# Reading a nanobody interface, side chain by side chain

Our target was polyribonucleotide nucleotidyltransferase, an RNA-degrading enzyme, from Lachnospiraceae, and the sequence may cover just one domain of it. The site consisted mostly of loops, with short stretches of helix and strand, and it mixed charged side chains with hydrophobic ones.

Here is the target: MMDKAVEYIKTIVTDYQEGQIFQGIVVSIKEFGAFIEFAPGKEGMVHISKIARERINRVEDVLTLGDKVTVVCLGKDKMGRMSFSMKDVAQK

And here is the starting binder, a nanobody of 113 residues: DVQLVESGGGLVQPGGSLRLSCAASESDIADDFMAWYRQGPGEQRELVAVIKSGGIINYADSVKGRFTISRDNAKNMVYLLMSNLRPEDTAVYYCNRYFAGPWGQGTQVTVSS

Numbering runs sequentially along each chain and follows no antibody scheme. Bear in mind that every structure and outcome here was computed, and none was measured.

At the start, the binder's framework lay against target E54 and R55. Of its three binding loops, CDR1 met target Q91 and K92, CDR2 followed the stretch from E60 to D67, and CDR3 reached toward I51, A52 and M86. Each mutant was made from the best design so far, which I'll call the baseline, and compared with it.

## 1. I56R+Y98F

With I56R+Y98F, predicted binding improved greatly over the starting design, and both edits were carried forward.

In CDR2, I56 had only grazed target T64 and D67. Arginine formed a salt bridge with D67 and a hydrogen bond to the backbone of target L65. In CDR3, phenylalanine gave up the tyrosine's hydrogen bond to the backbone of target I51, but the ring still rested against I51, A52, V62, M86 and Q91, a largely nonpolar patch. Because the edits arrived together, we can't credit either alone.

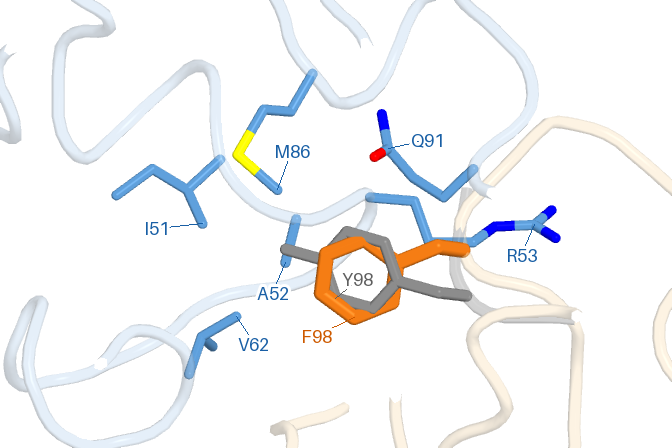
Y98F beside target I51, A52, V62, M86 and Q91, with the old side chain gray, the new one orange and target residues blue. Each close-up shows one of several predicted models, with close polar atoms joined by dashes; the text goes by what most predictions agree on, which may be fewer bonds.

## 2. F99D

For F99D, the direction of predicted binding was upward, and this mutant became the baseline.

The CDR3 phenylalanine had leaned on target D88, V89 and A90. Aspartate stayed against V89 and A90 and kept the backbone hydrogen bond to target R53, while binder S53 lost its bond to target K92. No new contact explained the gain, although a smaller, polar residue may simply have suited this spot.

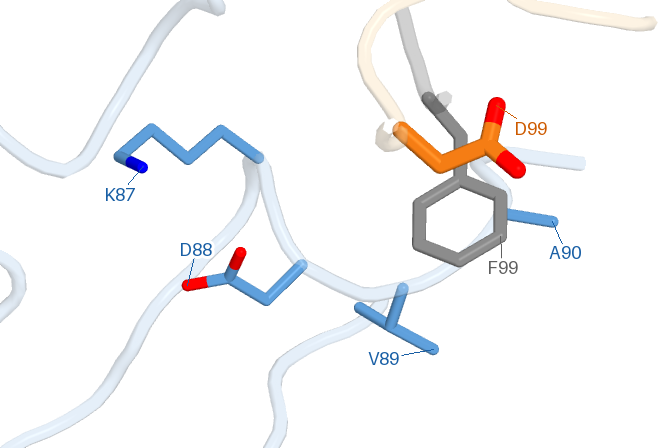
F99D with target K87, D88, V89 and A90.

## 3. R97D

It was R97D that came next, and its modelled binding was far weaker than the baseline's, so the arginine stayed.

You might have expected a benefit, since binder R97 sat near another positive charge, target K92. But aspartate found no stable partner, and neighboring binder F98 lost its packing against target I51. My inference is that the arginine helped hold CDR3 in shape.

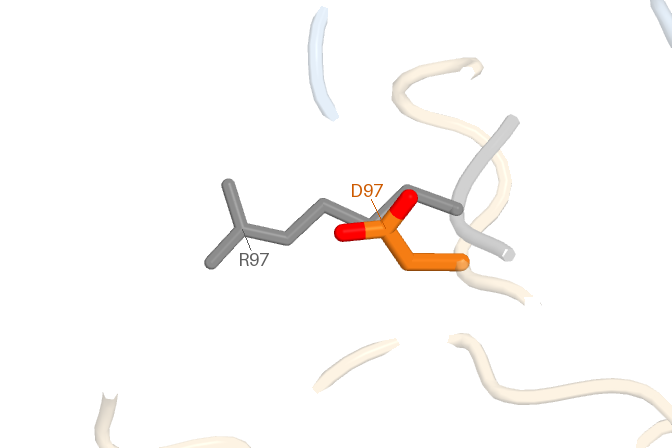
R97D, with no target residue near enough to be drawn.

## 4. D31Q

The D31Q mutant was predicted to associate with the target about as readily as the baseline, and it was set aside.

In CDR1, aspartate had brushed target Q91 and K92, and glutamine brushed only K92. Binder F33 also lost a backbone hydrogen bond with target Q91, at no evident cost. Position 31 seemed too peripheral for its charge to matter much.

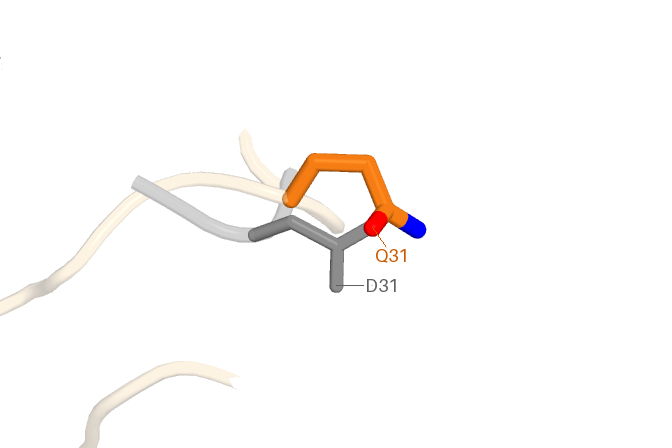
D31Q, with no target residue within drawing range.

## 5. A100S

With A100S, computed binding held steady, and the baseline kept its alanine.

That CDR3 alanine had only skimmed target R53, and serine made no lasting contact. Next door, binder D99 traded target V89 and A90 for A52 and R53, while binder L47 slipped off target V62. These gains and losses may have roughly cancelled.

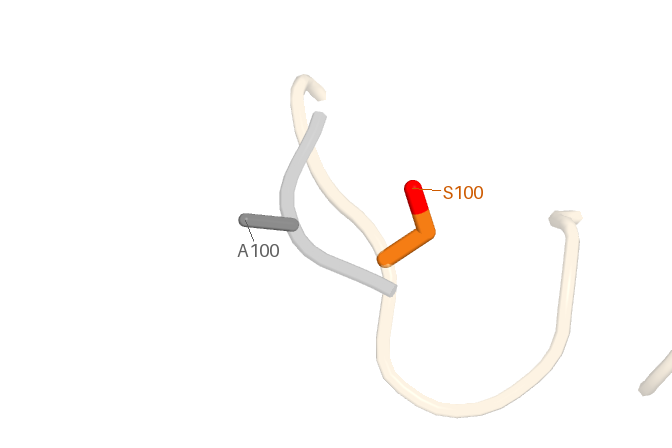
A100S, with the old binder laid onto the new pose and no target residue close enough to draw.

## 6. A100N

For A100N, predicted binding moved in neither direction, and again alanine stayed.

Asparagine offered a longer polar side chain, yet it too found no steady partner in place of the alanine's faint touch on target R53. Binder D99 lost contact with target V89, and binder F33 its backbone bond with target Q91. Apparently a polar group at position 100 had little to engage.

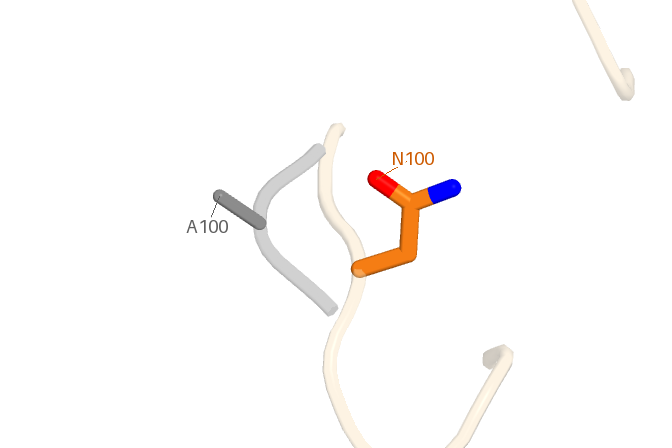
A100N, with the old binder overlaid on the new pose and no target residue in drawing range.

## 7. F33W

When F33W was assessed, its modelled binding was stronger than the baseline's, and the edit was adopted.

In CDR1, phenylalanine had packed against target Q91 alone. Tryptophan kept that contact and the backbone hydrogen bond there, and also reached target L63, V69, M86 and K92. The larger ring probably covered hydrophobic surface that phenylalanine couldn't span. Elsewhere, binder S53 regained its bond to target K92, while binder L47 and V50 drew away from target V62.

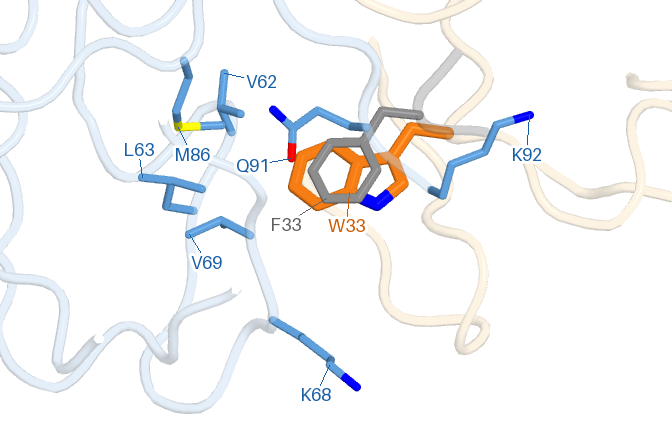
F33W among target L63, V69, M86, Q91 and K92.

## 8. F98R

The F98R mutant was predicted to associate far less readily than the baseline, and it was dropped.

Phenylalanine had nestled against target A52, V62 and Q91. Arginine replaced that packing with hydrogen bonds to the backbone of target I51 and M86. Salt bridges from binder R45 to target E54 and from binder D99 to target R53 also disappeared. The new bonds presumably couldn't repay the cost of putting a charge where a nonpolar ring had fitted.

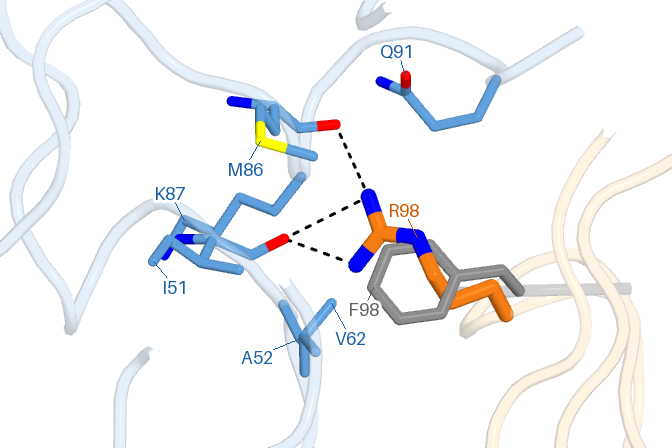
F98R with target I51, A52, V62, M86 and Q91.

## 9. D99N

With D99N, predicted binding improved over the baseline, and asparagine was carried forward.

By now, aspartate lay against target A52 and R53, with a salt bridge to R53 and a hydrogen bond to its backbone. Asparagine surrendered the salt bridge, kept the packing, and bonded to the backbone of target I51, R53 and M86. Here's the likely chemistry: an amide can donate hydrogen bonds to backbone carbonyls, which a charged carboxylate of nearly the same size cannot.

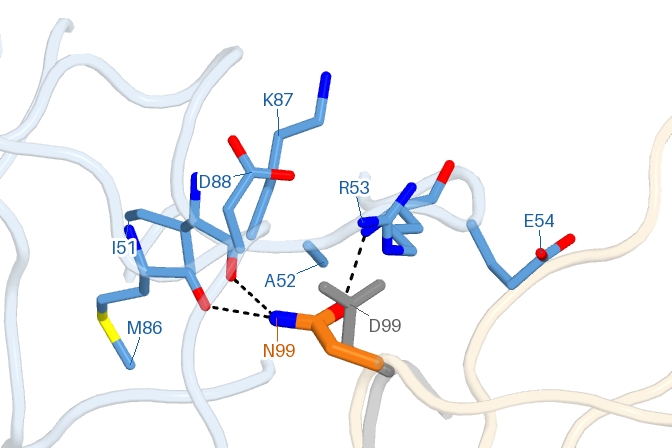
D99N with target I51, A52, R53 and M86.

## 10. R56Y

For R56Y, computed binding showed no real shift, so the baseline stood.

Arginine had a salt bridge with target D67 and a hydrogen bond to the backbone of target L65, whereas tyrosine held on to nothing consistently. Binder K52 also stopped packing against D67. So the arginine's contacts, attractive as they looked, appeared dispensable in this background.

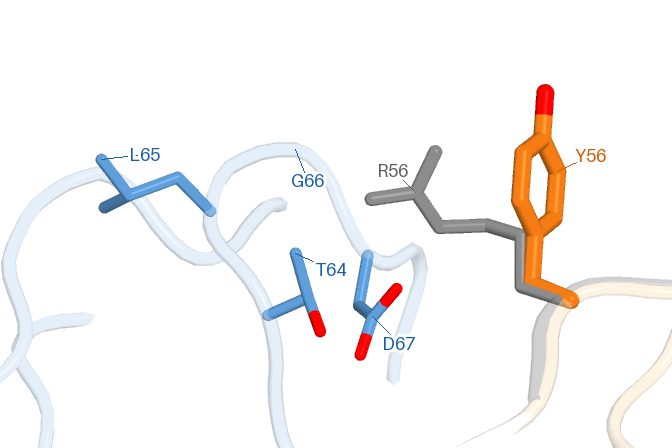
R56Y beside target T64, L65, G66 and D67.

## 11. S53T

It was then the turn of S53T, whose predicted binding was on par with the baseline's. Serine was retained.

Both side chains carry a hydroxyl, and both residues hydrogen-bonded from CDR2 to the backbone of target K92. Threonine, with its extra methyl group, added packing against K92, but evidently too little to matter.

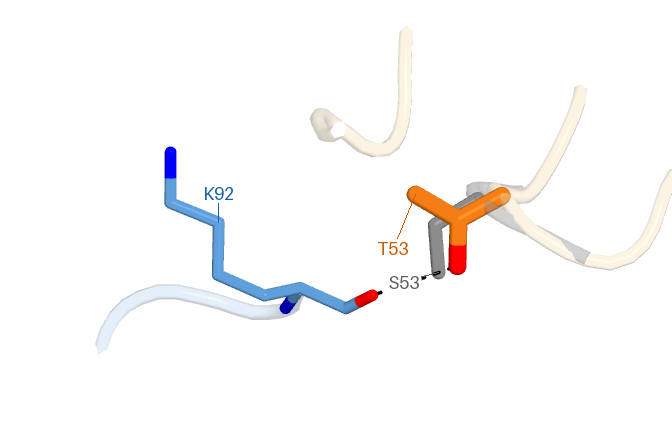
S53T next to target K92.

## 12. W33D

The W33D mutant was expected to associate far less readily than the baseline, and tryptophan stayed.

The indole had spanned target L63, V69, M86, Q91 and K92, while aspartate scarcely reached Q91. Binder S53 also lost its bond to target K92, and some new packing elsewhere didn't compensate. Taken with phenylalanine, this suggested that position 33 benefited from a large surface to lay over the target's hydrophobic residues.

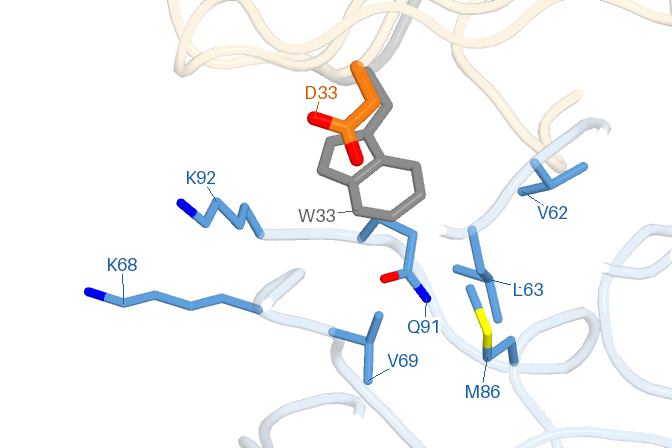
W33D among target L63, V69, M86, Q91 and K92.

## 13. F98R

With F98R, now tried beside binder N99, predicted binding deteriorated sharply, and the baseline was unchanged.

This time arginine touched target A52 and bonded to the backbone of I51, but the ring's contacts with target V62 and Q91 were gone. Binder N99 also lost its packing on A52. Arginine thus fared poorly whether its neighbor was acidic or neutral, which pointed to a mismatch with the patch itself.

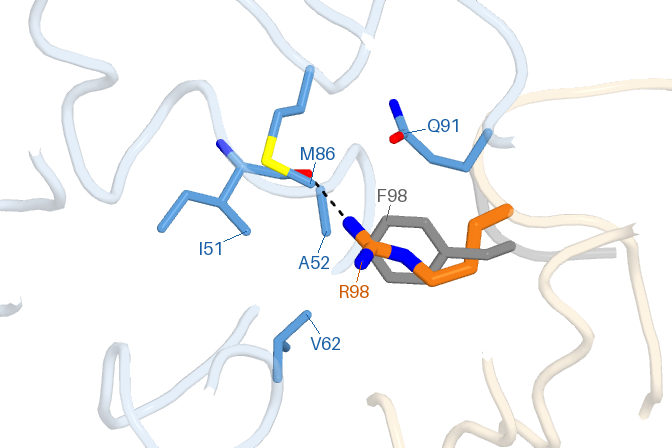
F98R beside target I51, A52, V62, M86 and Q91.

## 14. V50P+K52Y

For V50P+K52Y, the direction of modelled binding was downward, and neither CDR2 edit was kept.

Tyrosine preserved the lysine's hydrogen bond to the backbone of target V62 but lost the salt bridge and packing with target D67. Proline, like valine, made only glancing contact, though it may have strained the binder's backbone. Farther off, binder R45 and E46 lost contacts with target E54 and R55. Either edit, or both, could have been responsible.

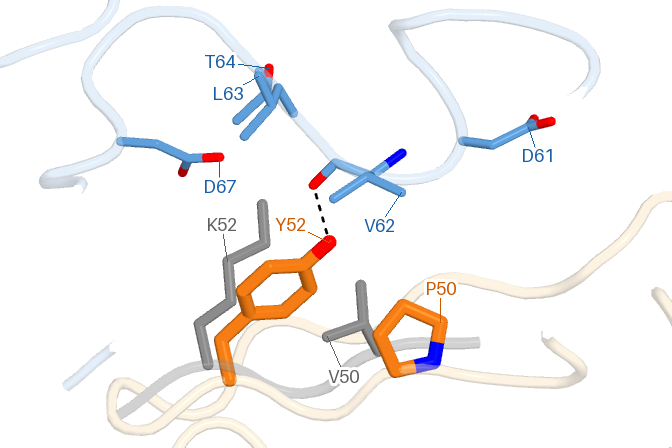
V50P+K52Y with target D61, V62, L63, T64 and D67.

## 15. R56S

When R56S was assessed, its computed binding roughly matched the baseline's, and it wasn't taken up.

Serine made a hydrogen bond to target D67 in place of the arginine's salt bridge, and the bond to target L65 was lost. As with tyrosine, position 56 proved tolerant. That hints that Y98F mattered more in the first mutant, though it was never tested alone.

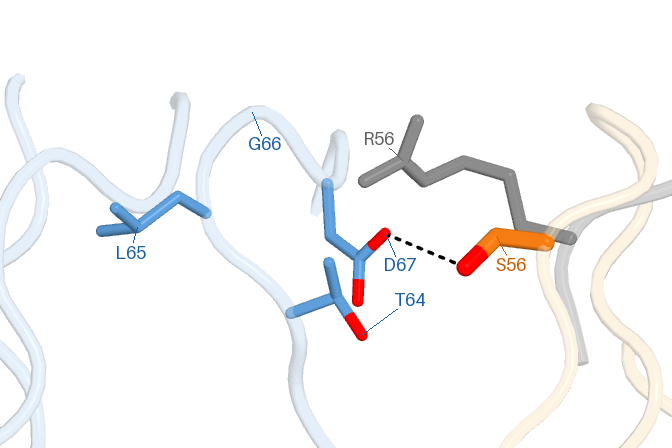
R56S with target T64, L65, G66 and D67.

## 16. D31K+F98G

The D31K+F98G mutant was predicted to associate far less readily than the baseline, and both edits were discarded.

Lysine remained at the fringe, just brushing target K92. Glycine made a backbone hydrogen bond with target Q91 but had no side chain to cover A52 and V62. Salt bridges from binder D32 to target K92 and from binder R45 to target E54 went too. I suspect the missing ring, given the earlier results, but this pair didn't isolate it.

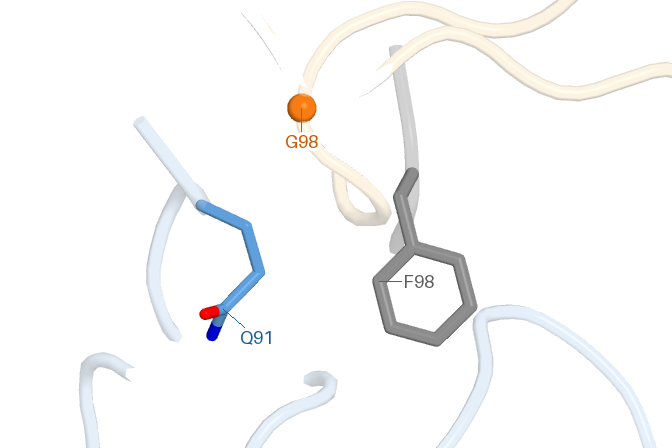
F98G near target Q91, with the old binder laid onto the new pose.

## 17. D32L

With D32L, predicted binding held steady, and the baseline kept its aspartate.

Leucine removed this CDR1 residue's salt bridge with target K92 and made no persistent contact of its own. Binder W33 also stopped packing on K92. That lysine ends the target chain shown, where it may be mobile and exposed, so pairing with it perhaps contributed little.

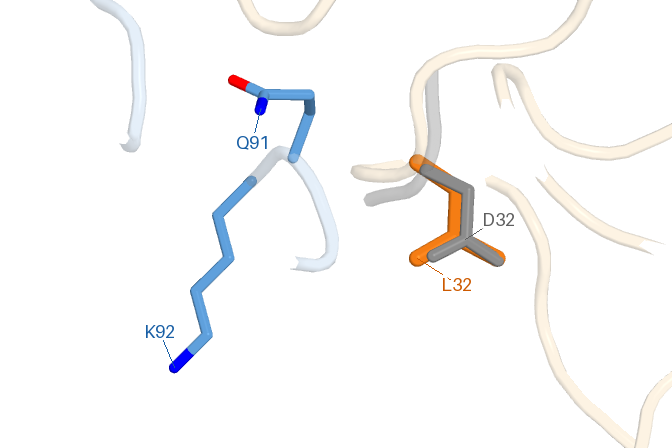
D32L beside target Q91 and K92.

## The resulting design

The best design overall was the baseline set by mutant 9. It carried F33W+I56R+Y98F+F99N, with position 99 reached by way of aspartate. Its predicted binding was far better than the starting design's, and its interface was modelled with confidence.

Here is its sequence: DVQLVESGGGLVQPGGSLRLSCAASESDIADDWMAWYRQGPGEQRELVAVIKSGGRINYADSVKGRFTISRDNAKNMVYLLMSNLRPEDTAVYYCNRFNAGPWGQGTQVTVSS

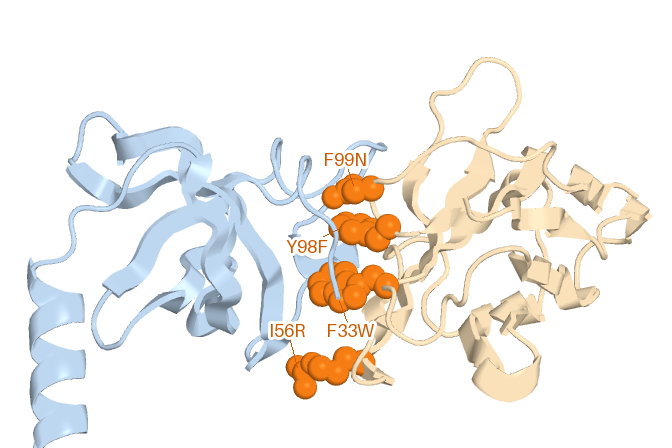
The whole final complex, with the target pale blue, the binder pale orange and the side chains of F33W+I56R+Y98F+F99N as orange spheres.

So what did this target want from a binder? Above all, the predictions favored aromatic rings on its hydrophobic surface: tryptophan at binder position 33, over target L63, V69 and M86, and phenylalanine at 98, against target A52, V62 and Q91. At binder position 99, they favored a small neutral amide that could bond to the target's backbone.

Around that core, binder K52 paired with target D67, binder N58 bonded to target E60, L63 and T64, and the framework held target E54 and R55, though none of these was tested by a single edit. Binder positions 31, 32, 53, 56 and 100 tolerated the single edits tried, without gain.

The predictions argued against putting aspartate at binder position 33 or arginine at 98, and against reversing the charge of binder R97. They also disfavored the pairs V50P+K52Y and D31K+F98G. On this surface, they rewarded well-fitted rings and hydrogen bonds to the backbone more reliably than salt bridges at the edge.